Nanobody design against an MpsC domain-containing protein

The target was a Na+-translocating membrane potential-generating system MpsC domain-containing protein from Atribacterota, possibly just one domain of it. The site lay mainly on two helical stretches, where hydrophobic side chains sat among polar and acidic ones.

Target sequence: MKKKSELESQISSTLIQFEKEYMGRGPVDIKTYLFDDIVFIRLKGVLTKAETQLASGGSKDNRDLIKRVRIELLEKGRPLLEAIIENILNRKVVSLHTDISTRTGERLIIFTLNEPLNDLV

Starting nanobody (VHH, 121 residues): QVQLVESGGGSVQAGGSLRLSCAASGVTLDLISMGWFRQAPGKQREFVAAILVIFGIKYYADSVKGRFTITRDNAKNTMYLQMDSLKPEDTAVYYCNARVEDPDGTTERYWGQGTQVTVSS

Here is the predicted structure of the unmutated complex.
Amino acid sequence: MKKKSELESQISSTLIQFEKEYMGRGPVDIKTYLFDDIVFIRLKGVLTKAETQLASGGSKDNRDLIKRVRIELLEKGRPLLEAIIENILNRKVVSLHTDISTRTGERLIIFTLNEPLNDLV
Amino acid sequence: QVQLVESGGGSVQAGGSLRLSCAASGVTLDLISMGWFRQAPGKQREFVAAILVIFGIKYYADSVKGRFTITRDNAKNTMYLQMDSLKPEDTAVYYCNARVEDPDGTTERYWGQGTQVTVSS
């Protein structure tokens, strides 16, 4: 039986690598929380310099464009993200939910699992 | 049809090294990840290490980090697990695992039959 904090750390460190390779930039900060059947991940500083410049003009169209690109990248990367979670936690992912704030550069990633993690210490 | 064949298991003294191999055949679609799991007598199967194939992202269970190294030869669809500084606690059956995206868009997991690793104190 693995400790919750060890699994949270493993997920965080692996997602940092994923963000660096997949998005071209790792987050400034990451925090992973495991509870019940949920994996909750908060990433900070995820926008690239180009995205930050595009968002800083105040245009709703530009912020919507950034979100659309990020949605498409998520769909392409979904099997990879789910593989990470499922391998580390020995569970199946049932759903994935995510959004990004173009104002703050924060990203939330939430996985739901097929069975609770209530047996962690 | 994907088939995984493990080799390289055996018996060693504590502090010794072994190198496991896993050859994948029949992979005609996107190979998402390859990895290793292990099961000790009376315990649940646990994650050891994996590679996300496209980006070469490697991740490890905390219990093996720094001692085990996973690598992959893209040309041969073969994965290796170099196991150094082995401990009696590493005694287990080691299973190769692969995730493949099938033609219908679903992700499938494939398992090898396992190879025994025994570490004597």
């Amino acid at each position: 039986m693995k400790k919750k904090s060890e699994l949270e750390s493993q997920i965080s460190s692996t997602l940092i690598q994923f963000e660096k390779e997949y998005m071209g930039r790792g987050p400034v900060d990451i925090k992973t929380y495991l509870f019940d059947d949920i994996v909750f991940i908060r990433l900070k500083g995820v926008l690239t310099k180009a995205e930050t410049q595009l968002a800083s003009g105040g245009s709703k169209d530009n912020r919507d464009l950034i979100k659309r690109v990020r949605i498409e990248l998520l769909e392409k990367g979904r099997p990879l993200l789910e593989a990470i979670i499922e391998n580390i936690l020995n569970r199946k992912v049932v759903s994935l939910h995510t959004d990004i704030s173009t104002r703050t550069g924060e990203r939330l990633i939430i996985f739901t699992l097929n069975e609770p993690l209530n047996d962690l210490v | 049809q994907v088939q995984l064949v493990e080799s390289g298991g055996g018996s060693v003294q504590a502090g010794g090294s072994l190198r496991l191999s896993c050859a994948a055949s029949g992979v005609t679609l996107d190979l998402i990840s390859m990895g290793w799991f292990r099961q000790a007598p009376g315990k649940q199967r646990e994650f050891v290490a994996a590679i996300l194939v496209i980006f070469g992202i490697k991740y490890y269970a905390d219990s093996v980090k720094g001692r085990f190294t996973i690598t992959r030869d893209n040309a041969k669809n073969t994965m290796y697990l170099q196991m150094d500084s082995l401990k009696p606690e590493d005694t287990a059956v080691y299973y190769c695992n692969a995730r493949v995206e099938d033609p219908d868009g679903t992700t499938e997991r494939y398992w090898g039959q396992g190879t025994q690793v025994t570490v004597s104190s």

All structures and binding outcomes here were computed, not measured. Numbering runs sequentially along each chain rather than following an antibody scheme. Mutations always refer to the nanobody, and each variant was built on and compared with the working design, the best one up to that point.

I32V/L52F/R99Q gave much poorer predicted binding. In the starting design, Ile32 in CDR1 touched target Pro79 and Leu80, Leu52 in CDR2 touched target Leu80 and Ile84, and Arg99 in CDR3 lay against target Ala83 and formed a salt bridge with Glu86. The variant could not be placed reliably, leaving the effects of a shorter side chain, a bulkier one and a lost charge unresolved.

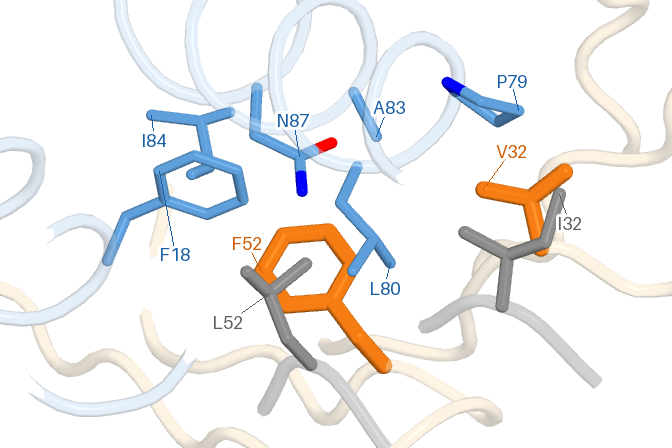
L52F and I32V near target Pro79, Leu80 and Ile84, with old side chains in gray, new ones in orange and target residues in blue. Here and below, any dashes link polar atoms that lie close in one sampled model; a bond that most other predictions lack is treated as absent in the text.

With R99S alone, the modelled complex seemed far more loosely bound. No dependable pose emerged. Serine is probably too short to cover target Ala83 or reach Glu86 as arginine had.

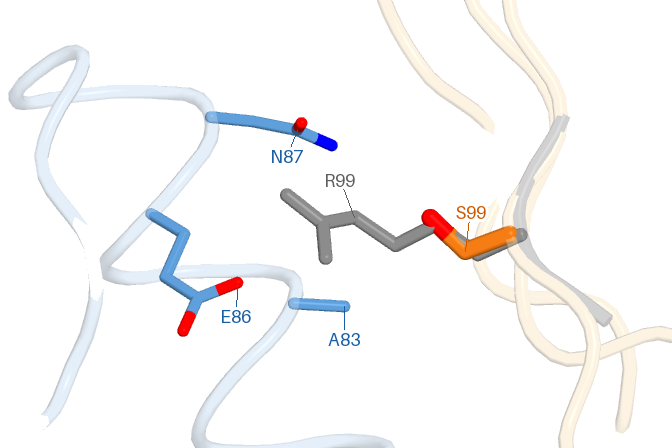
R99S laid onto the earlier pose, beside target Ala83, Glu86 and Asn87.

L52I was predicted to be unfavorable for binding. Isoleucine touched the same target residues as leucine, Leu80 and Ile84, so the contacts did not explain the decline. Branching closer to the backbone may have suited this hydrophobic patch less well.

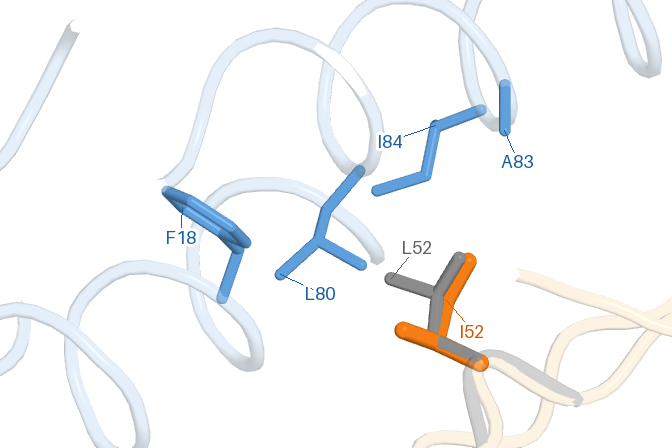
L52I with target Phe18, Leu80, Ala83 and Ile84.

The outcome of Y59H was a large loss of predicted binding. Tyr59 in CDR2 had rested against target Thr14, Ile84, Asn87 and Ile88 while hydrogen bonding to Asn87. The variant's placement was uncertain, but the shorter histidine plausibly could not supply both the broad surface and the distant polar tip.

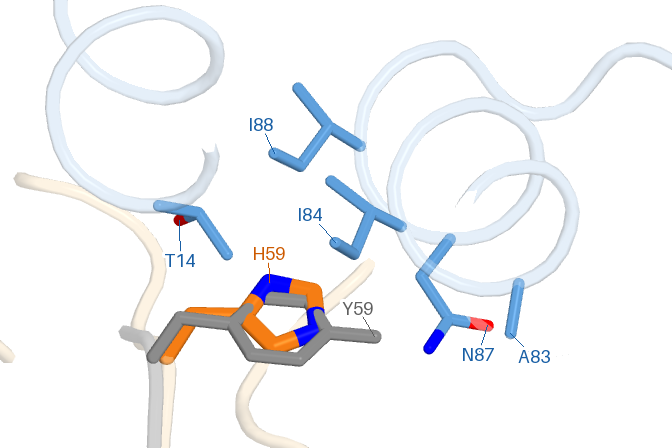
Y59H with target Thr14, Ile84, Asn87 and Ile88.

After I32F, computed binding moved downward. Phenylalanine still met target Pro79 and Leu80, so its extra bulk brought no new partners. The contacts offered no clear cause for the drop.

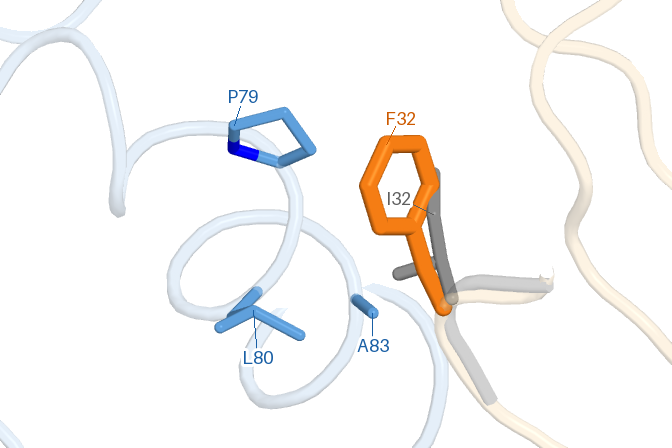
I32F with target Pro79, Leu80 and Ala83.

L52G/F55L/I57L gave much poorer predicted binding. Alongside Leu52 in CDR2, Phe55 had covered target Glu21, Tyr22 and Leu80, and Ile57 had covered Gln17, Phe18 and Glu21. No reliable complex was obtained. Removing the side chain at 52 could have left a hydrophobic gap, although that mutation was not tested alone.

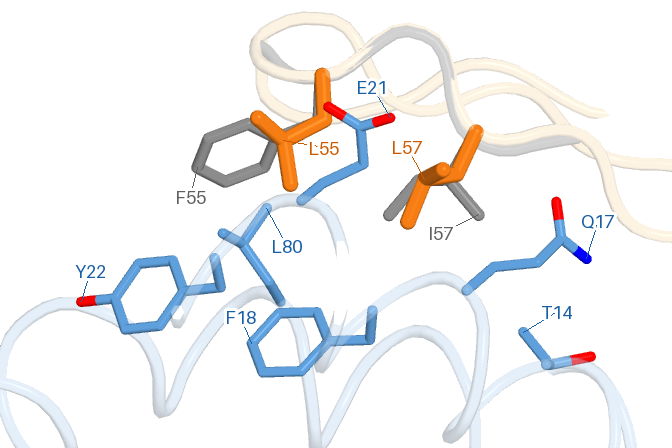
I57L and F55L laid onto the earlier pose, near target Gln17, Phe18, Glu21, Tyr22 and Leu80.

With S33N/A50E/I57L, the modelled complex seemed far more weakly held. Ser33 in CDR1 had only grazed target Ala83 and Asn87, Ala50 in CDR2 had grazed Asn87, and Ile57 had faced Phe18 and its neighbors. The variant found no convincing pose. Larger side chains at 33 and 50, one of them charged, may have crowded the interface.

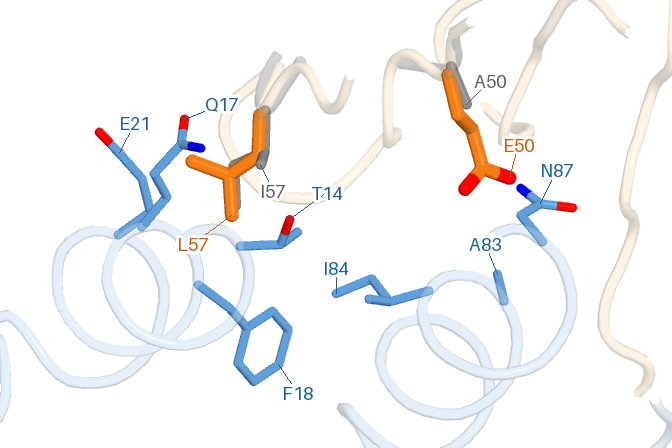
I57L and A50E laid onto the earlier pose, near target Gln17, Phe18, Glu21 and Asn87.

E101Q was predicted to be favorable for binding and became the working design. Glu101 in CDR3 had made no consistent target contact, whereas glutamine settled against target Pro79. Nanobody Arg99 also gained a hydrogen bond to target Asn87, and framework Asp62 came into contact with the like-charged target Glu6. Removing a negative charge may have let CDR3 approach a helix carrying Glu82 and Glu86.

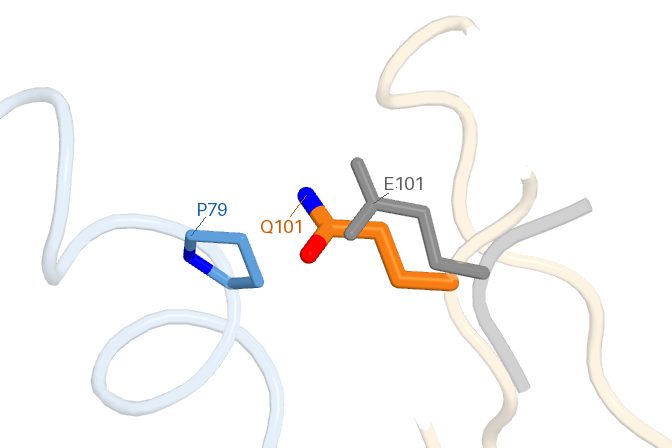
E101Q beside target Pro79.

The outcome of I57L/R99H/T107L was a gain in predicted binding, and all three mutations were carried forward. Leu57 kept target Gln17 and Phe18 but left Glu21. His99 stayed against target Ala83 and Glu86, with a hydrogen bond to Glu86 replacing arginine's salt bridge and its bond to Asn87. In CDR3, Thr107 had only brushed target Pro79, while Leu107 lay against Glu82 and Ala83 and made a backbone hydrogen bond to Lys92.

Elsewhere, nanobody Ser33 gained a hydrogen bond to target Asn87, framework Phe37 reached target Asn90, and Asp62 moved clear of target Glu6. Broader CDR3 contact and less charge repulsion may both have helped, but no single mutation could be credited. The result did suggest that Leu57 alone had not caused the two earlier losses involving it.

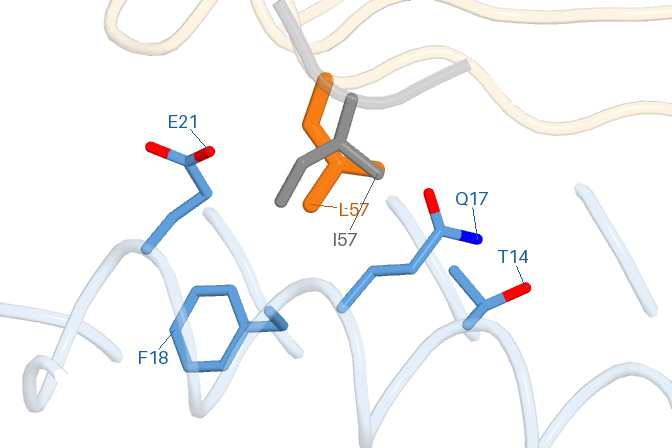
I57L with target Thr14, Gln17, Phe18 and Glu21.

After F55I, computed binding moved neither up nor down appreciably, and Phe55 was retained. In the working design its ring touched target Phe18, Glu21, Tyr22 and Leu80. Isoleucine kept only Phe18 and Leu80, and nanobody Ile54 lost its own contact with Leu80. Covering those two hydrophobic residues from position 55 was apparently enough.

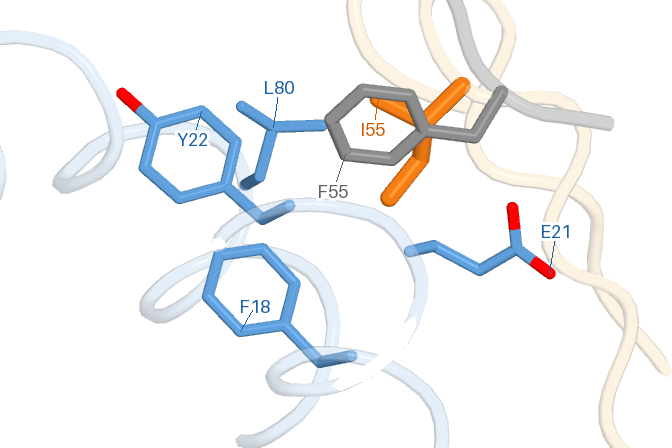
F55I with target Phe18, Glu21, Tyr22 and Leu80.

L52I/F55K/R109M gave much poorer predicted binding. Ile52 again kept target Leu80 and Ile84, but Lys55 gave up the ring's contacts and only skimmed target Glu21. Met109 in CDR3 traded arginine's hydrogen bond to target Asn90 for contact with Glu86. The bond from Ser33 to target Asn87 and the contact of Ile54 with target Leu80 also disappeared. Uncovering the hydrophobic patch probably added to the cost already seen for L52I.

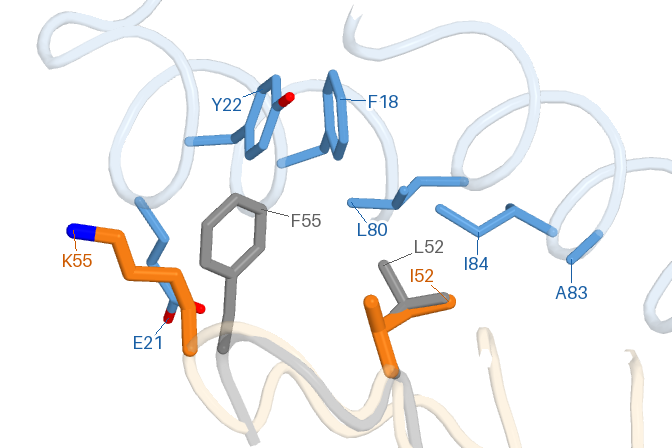
L52I and F55K with target Phe18, Glu21, Tyr22, Leu80 and Ile84.

With L52I/H99Y/L107F, the modelled complex seemed much looser. No trustworthy pose showed what became of the contacts with target Leu80 and Ile84, or with Glu82, Ala83 and Glu86. Beyond the effect of L52I, two larger rings in CDR3 may have been hard to fit around target Ala83.

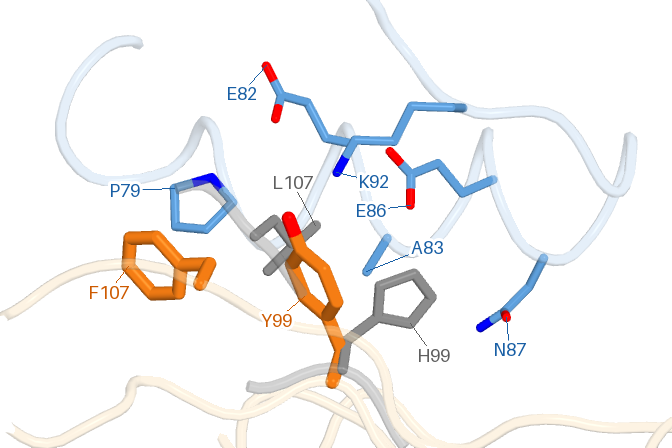
L107F and H99Y laid onto the earlier pose, near target Glu82, Ala83, Glu86 and Lys92.

L52F/H99S/L107F was predicted to be strongly unfavorable for binding. It too lacked a reliable placement. Serine probably could not replace the His99 bond to target Glu86, echoing R99S, but the rings replacing leucine beside target Ile84 and Glu82 could also have contributed.

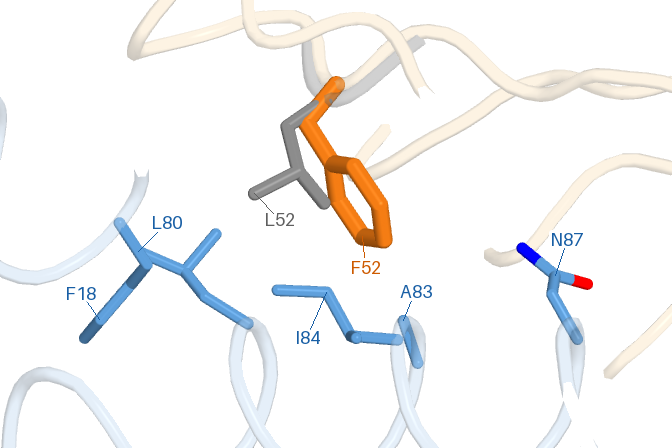
L52F laid onto the earlier pose, near target Phe18, Leu80, Ala83 and Ile84.

The outcome of Y59D was a loss of predicted binding. Aspartate hydrogen bonded to target Thr14 and still touched Ile88, but gave up Ile84 and Asn87. Nanobody Ala50 picked up a contact with target Asn87, while Asp62 again sat near the like-charged target Glu6. As with histidine, a smaller polar residue seemed unable to match tyrosine's reach.

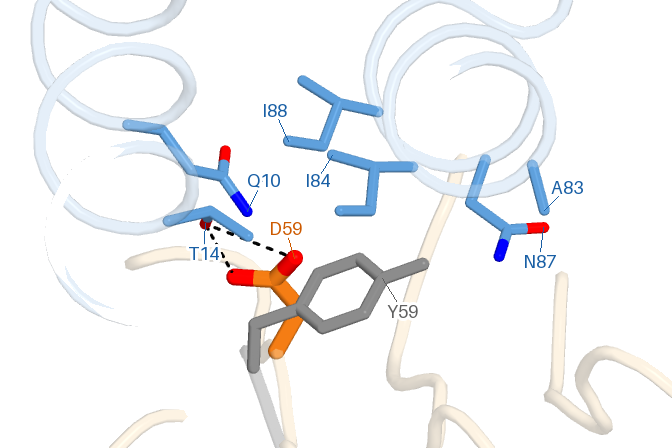
Y59D with target Thr14, Ile84, Asn87 and Ile88.

After F55W/H99L/L107Y, computed binding fell sharply. Trp55 kept target Glu21, Tyr22 and Leu80 but lost Phe18. Leu99 kept only target Ala83, and Tyr107 touched Pro79 in place of Glu82, Ala83 and Lys92. Nanobody Ile32 lost target Leu80, and framework Phe37 and Arg45 both lost target Asn90. A new salt bridge from Arg109 to target Glu86 apparently could not offset these scattered losses.

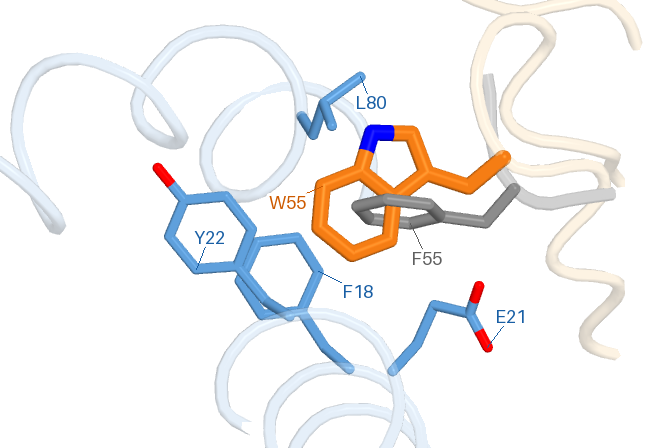
F55W with target Phe18, Glu21, Tyr22 and Leu80.

The best design overall carried I57L/R99H/E101Q/T107L. Its predicted binding was far better than that of the start, and its interface was modelled with confidence.

Final sequence: QVQLVESGGGSVQAGGSLRLSCAASGVTLDLISMGWFRQAPGKQREFVAAILVIFGLKYYADSVKGRFTITRDNAKNTMYLQMDSLKPEDTAVYYCNAHVQDPDGTLERYWGQGTQVTVSS

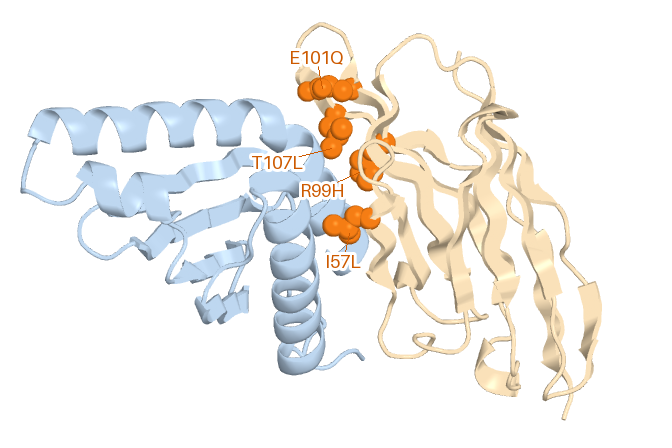
The final complex, with the target in pale blue, the nanobody in pale orange and the side chains changed from the start as orange spheres.

For this target, the predictions favored hydrophobic cover over Phe18, Pro79, Leu80 and Ile84, supplied by nanobody Ile32, Leu52, Ile54, Phe55 and Leu57. Shape mattered: leucine beat isoleucine at 52 and isoleucine beat phenylalanine at 32, while 55 accepted either phenylalanine or isoleucine. Tyr59 was preferred for spanning target Thr14, Ile84 and Ile88 while bonding to Asn87. Around that asparagine, the best model also used a hydrogen bond from Ser33 and contacts from framework Phe37 and Phe47.

In CDR3, the predictions favored neutral glutamine over glutamate at 101 and a side chain at 99 able to cover target Ala83 and bond to Glu86, as histidine or arginine did. Leu107 against target Glu82 and Ala83 and Arg109 bonded to Asn90 belonged to the best combination, though neither was tested alone. The models argued against serine at 99 and smaller polar residues at 59. On weaker evidence from combined mutations, they also disfavored glycine or phenylalanine at 52, lysine at 55, larger residues at 33 and 50, and aromatic rings at 107.